User: The target is an ASCH domain-containing protein from Candidatus Binataceae, possibly just one domain of it: MSRSEEQRALSIRQPWAYAILHLGKDVENRPWRTHYRGRILIQAALKIERKEAAKLKLDLDELPTGAIVGSVEIVDCVRNSKSKWAIRGQWHWKLENPRYLAKPIPFKGALGFIRVPPRLLNGKHFLASNKARI

The starting binder is a nanobody: QVQLVESGGGLVQPGRSLRLSCAASGYTFSTAGLAWYRQAPGKQRELVASIYPRGRTNYADSVKGRFTISRDNGKNTVYLQMNSLKPEDTAVYYCNVVGLTYWGQGTQVTVSS

Folding the sequences together gives this model.
Amino acid sequence: MSRSEEQRALSIRQPWAYAILHLGKDVENRPWRTHYRGRILIQAALKIERKEAAKLKLDLDELPTGAIVGSVEIVDCVRNSKSKWAIRGQWHWKLENPRYLAKPIPFKGALGFIRVPPRLLNGKHFLASNKARI
Amino acid sequence: QVQLVESGGGLVQPGRSLRLSCAASGYTFSTAGLAWYRQAPGKQRELVASIYPRGRTNYADSVKGRFTISRDNGKNTVYLQMNSLKPEDTAVYYCNVVGLTYWGQGTQVTVSS
């Protein structure tokens, strides 16, 4: 359930946006700490980490970019996560409850948290999923 | 926990057809890449067919023209139509989300006269 007055997004490169939505990725690695807790929109960045997508055997042409593709909840921010997705030496933004859009919404990325006009999300439905732990 | 349940396998004669189904409880397929894999005894698991939300499909050369992958997002189900079956198609067939490393029990397909 999203609030109509404040929606924020974070730009995340593929395949990591796909991994958060579908592969159980429960950590976002950043060089900076956040105190924000709550749901964020996932904006899939234009740039794809091509080698990482290939390791996951993903079809690069099928990975949406330049678009809002889903949402996830930030529940904590630590430096010592034991997740297989955690990168040593970075801040580990702990993620829960990913939801995804059937149709991505074209949207330009930017650094940091991005304000998203609430009306852009009108009539859009985020689908919740229970993901397997990997 | 997600359970991917494959069904529709069986014993059939060469040249016949089977239709496999895969359903997930607790996971909605609509935005994921989906795939069928198979594993024959003593061999590695191999990709058979994949389908992405926009309908792009890919097939192993050994099944191209004989197998068709499809999805029904309303029923949260992916299918594999297998026509003109050959003995070398004998295997346990698995479905999965592309990139996911958890595997269900699969469904046995045996093609022999």

Where is the site?

Advisor: It spans the target's helix residues Tyr18, His22 and Leu23, the stretch from Leu56 to Glu62, Tyr100 to Ala102 on a strand and adjoining loop, and the tail from Ala128 to Arg133. All structures and outcomes here are computed, not measured. The nanobody, numbered sequentially along its chain, starts without a reliable pose.

User: The first round is R56K, in CDR2. What happens?

Advisor: R56K is predicted to strengthen binding and becomes the current lead. The binder now has a defined pose, with Lys56 lying against the target's Asp59 and Glu62 and forming a salt bridge to Asp59. Arginine is positive too, so the smaller lysine tip may simply fit this acidic patch better.

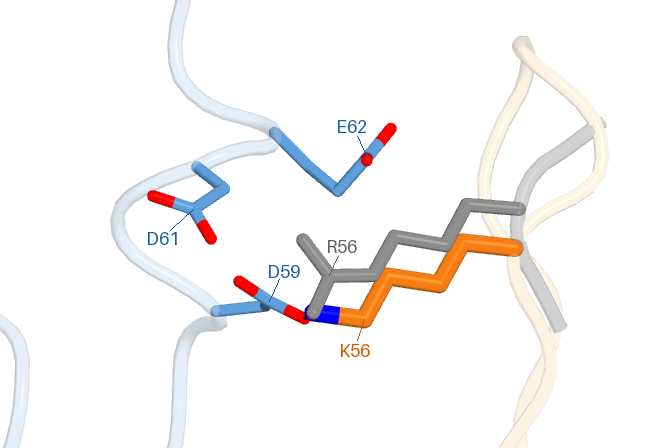
R56K near the target's Asp59, Asp61 and Glu62, with the old side chain gray, the new one orange and target residues blue. Throughout, dashed lines are the polar contacts of just the one model drawn; the text goes by what most predictions agree on, which may be fewer bonds.

User: What about P53I, also in CDR2?

Advisor: The predicted effect is strongly negative. The binder's Pro53 has no consistent contact with the target, yet with isoleucine no reliable pose emerges. Proline restricts the backbone, so it may hold the loop in a useful shape.

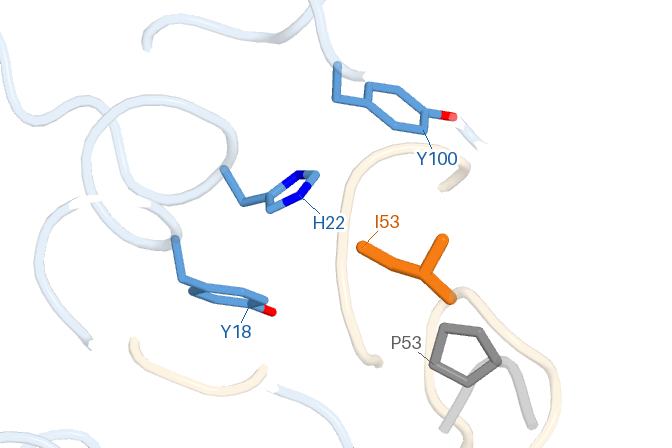
P53I with the target's Tyr18, His22 and Tyr100.

User: And S30A, in CDR1?

Advisor: This edit is predicted to strengthen binding and joins the current lead. The binder's Ser30 hydrogen-bonds to the target's Tyr100, whereas alanine only grazes it. The contacts don't explain the gain, though a hydrogen bond may be worth little when water can supply the same thing.

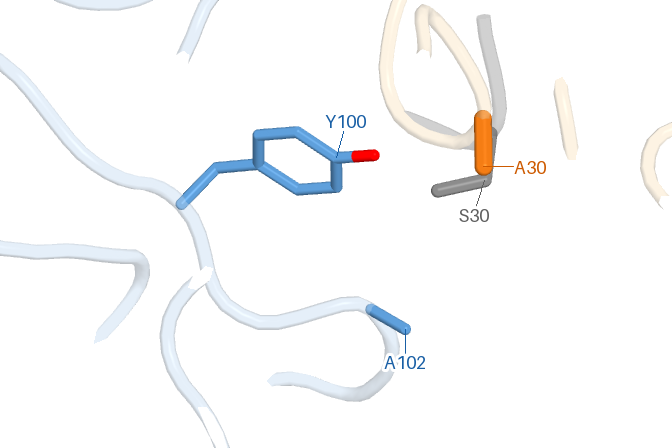
S30A beside the target's Tyr100 and Ala102.

User: How does T28D fare in the same loop?

Advisor: It is predicted to weaken binding sharply. Threonine and aspartate both hydrogen-bond to the target's Tyr100 and rest against it, so the contacts leave the drop unexplained. One possibility is the cost of partly burying a negative charge beside an aromatic ring.

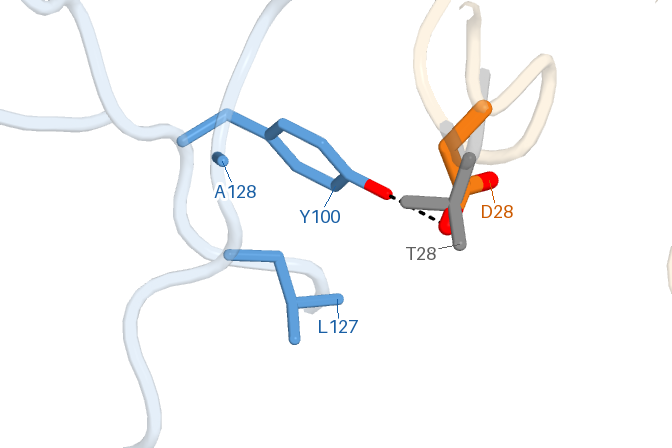
T28D near the target's Tyr100, Leu127 and Ala128.

User: What does G99F+Y102E do in CDR3?

Advisor: The pair has a large negative predicted effect. In the current lead, Gly99 brushes the target's Leu23 and Leu56, and the binder's Tyr102 brushes the target's Ala132. The variant has no dependable pose. The added ring could crowd the leucines, or replacing tyrosine with a charge could hurt, and this round cannot separate the two.

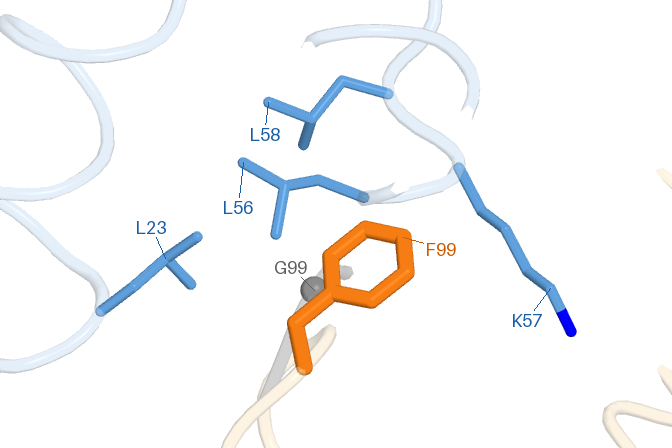
G99F with the target's Leu23, Leu56, Lys57 and Leu58.

User: And N96Y, at the base of CDR3?

Advisor: N96Y is predicted to weaken binding greatly. The binder's Asn96 makes no lasting target contact, but tyrosine leaves the pose unresolved. The harm may be indirect, with a bulky ring disturbing how the loop sits.

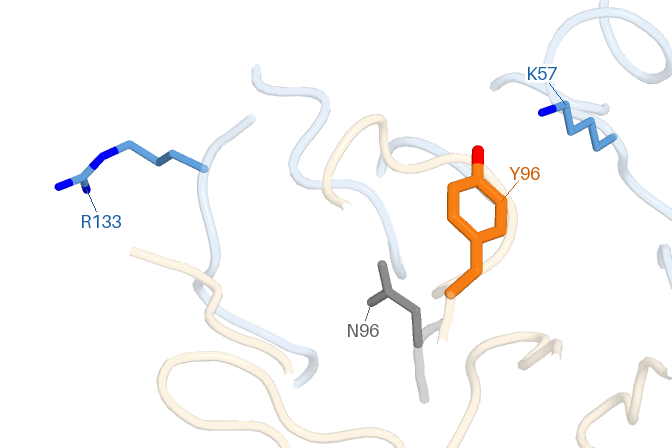
N96Y with the target's Lys57 and Arg133.

User: What comes of Y52F, in CDR2?

Advisor: The predicted effect is negative. The binder's Tyr52 packs against the target's Asp59 and Glu62 and hydrogen-bonds to the Asp59 backbone. Phenylalanine keeps the packing but lacks the hydroxyl for that bond, which probably accounts for the loss. The binder gains a hydrogen bond from its Arg54 backbone to the target's Glu62, and its Val98 meets the target's Lys57, but these do not compensate.

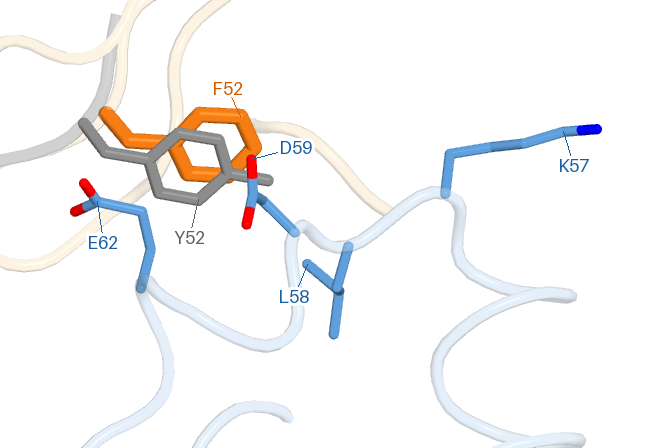
Y52F beside the target's Lys57, Leu58, Asp59 and Glu62.

User: How about T31V+P53I, across CDR1 and CDR2?

Advisor: Together they are predicted to weaken binding severely. The binder's Thr31 hydrogen-bonds to the target's His22 through both side chain and backbone, and nestles against the target's Tyr100 and Ala102. The variant cannot be placed with confidence. Since P53I is already harmful alone, this says little about valine.

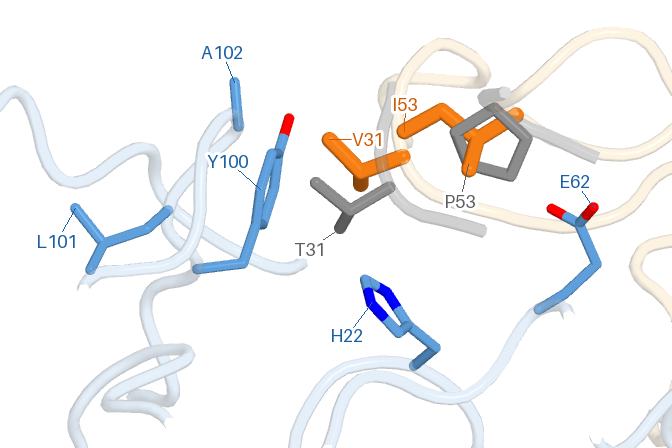
T31V+P53I with the target's His22, Glu62, Tyr100 and Ala102.

User: What does G99Y do in CDR3?

Advisor: Its predicted effect is strongly negative. The light contact of the binder's Gly99 with the target's Leu23 and Leu56 gives way to no settled pose. Both variants with a ring here fare poorly, suggesting that space is tight or that the loop needs glycine's backbone freedom.

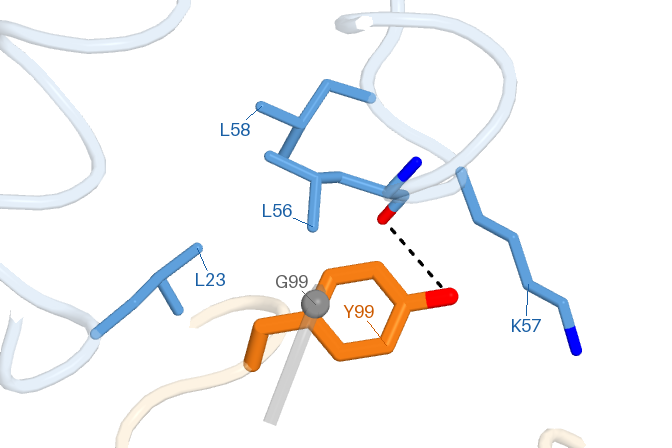
G99Y near the target's Leu23, Leu56, Lys57 and Leu58.

User: And its neighbor, L100R?

Advisor: Predicted binding is essentially unchanged, so the current lead keeps leucine. The binder's Leu100 lies against the target's Leu23 and Arg133, while arginine only skims Leu23. Losing that packing costs little, which suggests a tolerant position at the edge of the interface.

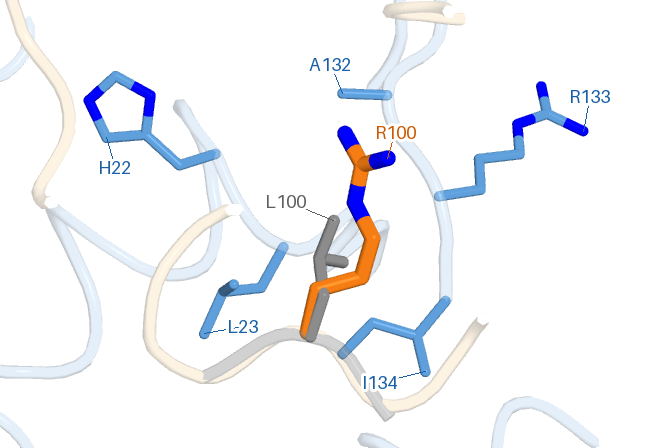
L100R with the target's His22, Leu23, Ala132 and Arg133.

User: What happens with A32T+K56R, in CDR1 and CDR2?

Advisor: This combination is predicted to weaken binding substantially. In the current lead, Ala32 sits against the target's His22, and Lys56 forms salt bridges with the target's Asp59 and Asp61 while touching Glu62. The variant has no trustworthy pose. Restoring arginine undoes an earlier gain, but threonine might also crowd His22, so neither edit can take all the blame.

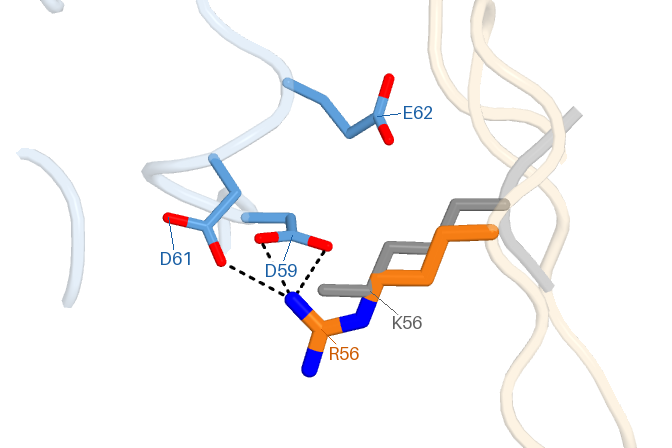
K56R beside the target's Asp59, Asp61 and Glu62.

User: And Y27W+V98I, in CDR1 and CDR3?

Advisor: The predicted effect is positive, and both edits enter the current lead. The binder's Tyr27 packs against the target's Asn130, and the broader tryptophan reaches Ser129 as well. The binder's Ile98, like valine before it, contacts the target's Leu58 and makes a backbone hydrogen bond to Tyr18. Wider coverage of the tail or a snugger hydrophobic fit could each help, but neither edit is tested alone.

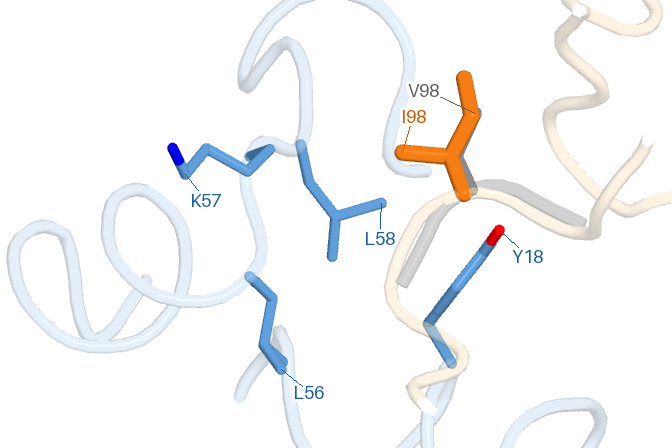
V98I with the target's Tyr18, Leu56, Lys57 and Leu58.

User: How does T31V+A32I fare in CDR1?

Advisor: It is predicted to weaken binding by a wide margin. The binder's Val31 touches the target's His22 and Tyr100, but lacks threonine's hydrogen bond to His22 and its contact with Ala102. Ile32 rests on His22 as alanine does.

Elsewhere, the binder's Lys56 loses the target's Glu62 and its Ile98 loses the backbone bond to Tyr18, while its Tyr52 gains a bond to the target's Lys57 backbone. The disturbance thus reaches the other two CDRs.

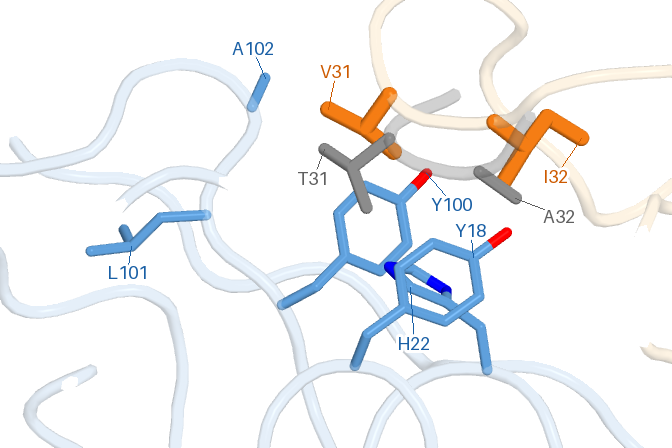
T31V+A32I near the target's Tyr18, His22, Tyr100 and Ala102.

User: What does T31V do alone?

Advisor: Its predicted effect is also strongly negative. Valine packs against the target's His22 and Tyr100 and has a backbone hydrogen bond to His22, but the side-chain bond and the Ala102 contact are gone. Valine is nearly threonine's shape, with a methyl in place of the hydroxyl, so that hydroxyl is probably what matters.

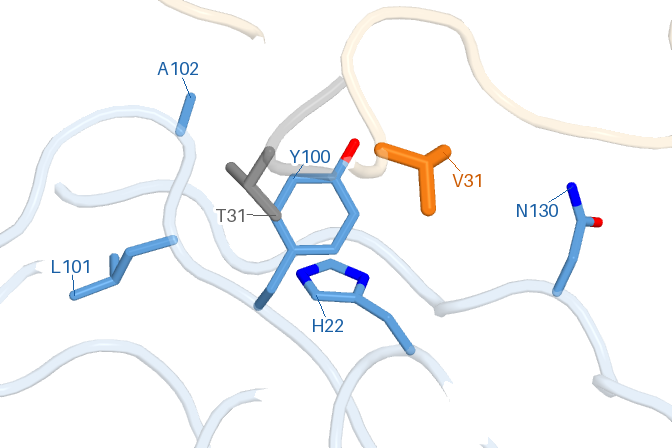
T31V with the target's His22, Tyr100, Leu101 and Ala102.

User: And A32I alone?

Advisor: A32I is predicted to weaken binding markedly. Isoleucine still meets the target's His22, but the binder loses the hydrogen bonds from Thr31 to His22 and from the Gly33 backbone to the target's Tyr18. Its Lys56 also comes off the target's Glu62. A new bond from the binder's Thr28 backbone to the target's Tyr100 does not make up for this. The larger side chain seems to push its neighbors out of position.

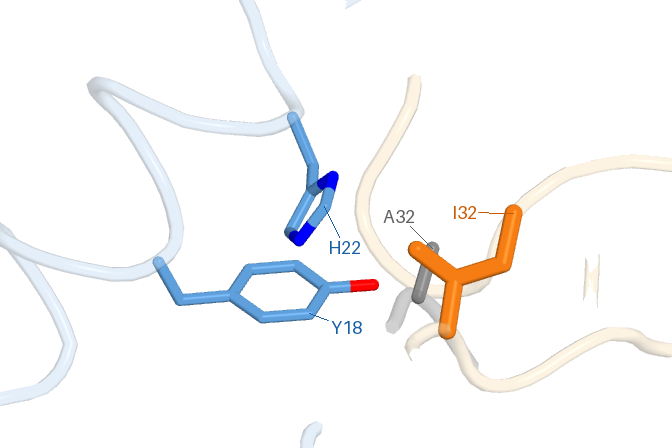
A32I beside the target's Tyr18 and His22.

User: What does P53I do on the current lead?

Advisor: Again the predicted effect is large and negative. Unlike proline, isoleucine packs against the target's His22 and Tyr100, but the binder shifts. Its Trp27 gains the target's Leu23 and Ala132, and its Thr28 backbone bonds to Asn130. Meanwhile Thr28 loses its packing on the target's Tyr100, and Thr31 loses both the His22 bond and the Ala102 contact. The new contacts appear to displace more valuable ones.

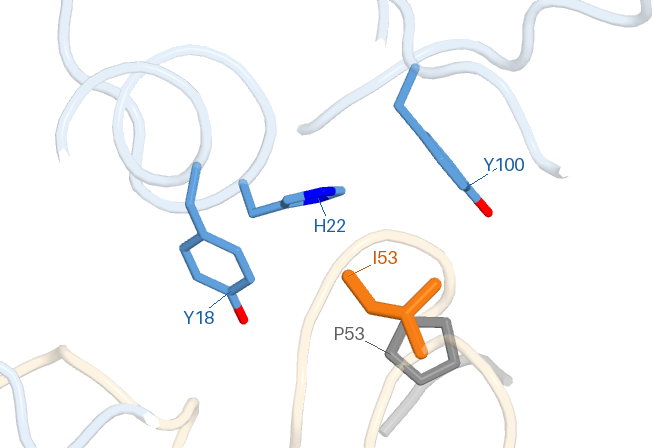
P53I near the target's Tyr18, His22 and Tyr100, with the old binder laid onto the new pose.

User: And T31V+P53I on the current lead?

Advisor: The pair is predicted to weaken binding heavily. Where the binder's Thr31 engages the target's His22, Tyr100 and Ala102, the variant has no convincing pose. Each edit is harmful alone on this lead, and neither rescues the other.

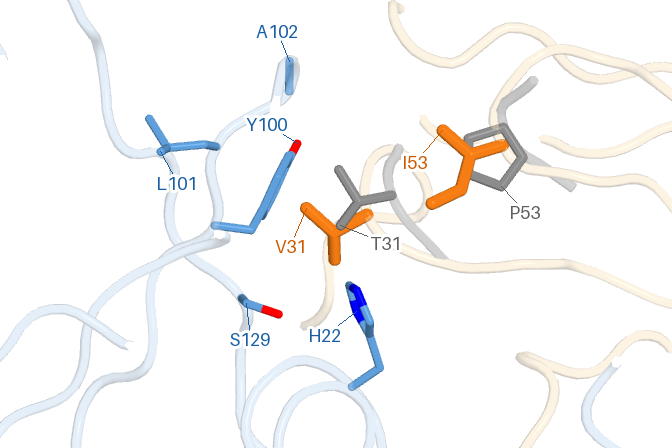
T31V+P53I with the target's His22, Tyr100 and Ala102, the variant laid onto the earlier design's pose.

User: Which design is best overall?

Advisor: It carries Y27W+S30A+R56K+V98I: QVQLVESGGGLVQPGRSLRLSCAASGWTFATAGLAWYRQAPGKQRELVASIYPRGKTNYADSVKGRFTISRDNGKNTVYLQMNSLKPEDTAVYYCNVIGLTYWGQGTQVTVSS

It is predicted to bind far more strongly than the start, with moderate confidence in the modelled interface.

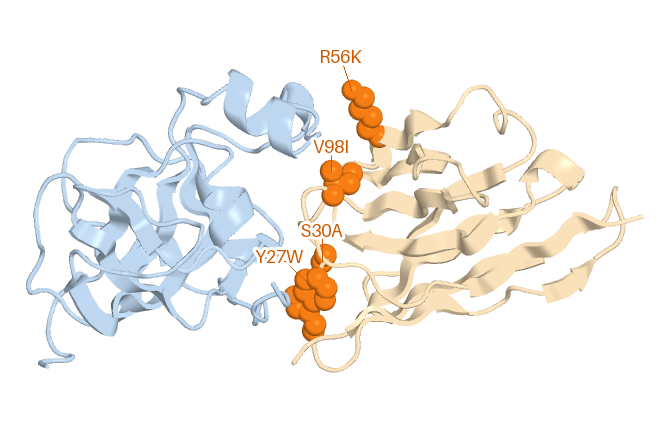
The final complex, with the target pale blue, the binder pale orange and side chains that differ from the start as orange spheres.

User: So what does this target want from a binder?

Advisor: The predictions favor a close-fitting CDR1 against the target's His22 and Tyr100. That means threonine at binder positions 28 and 31 for hydrogen bonds and packing, and small alanines at 30 and 32. The binder's Gly33 and Ile98 hold the target's Tyr18 through their backbones.

At the target's acidic Asp59 to Glu62 stretch, they favor a CDR2 with Lys56 for a salt bridge, Tyr52 with its hydroxyl, and Pro53, probably for loop shape. The binder's Arg54 adds a salt bridge to Glu62, though no edit tests it.

Binder Trp27 against the target's tail and Ile98 against its Leu58 are favored as a pair, while binder position 100 accepts leucine or arginine. In the binder, the predictions argue against aspartate at 28, losing the hydroxyl at 31 or 52, extra bulk at 32, isoleucine at 53, and aromatic rings at 96 or 99.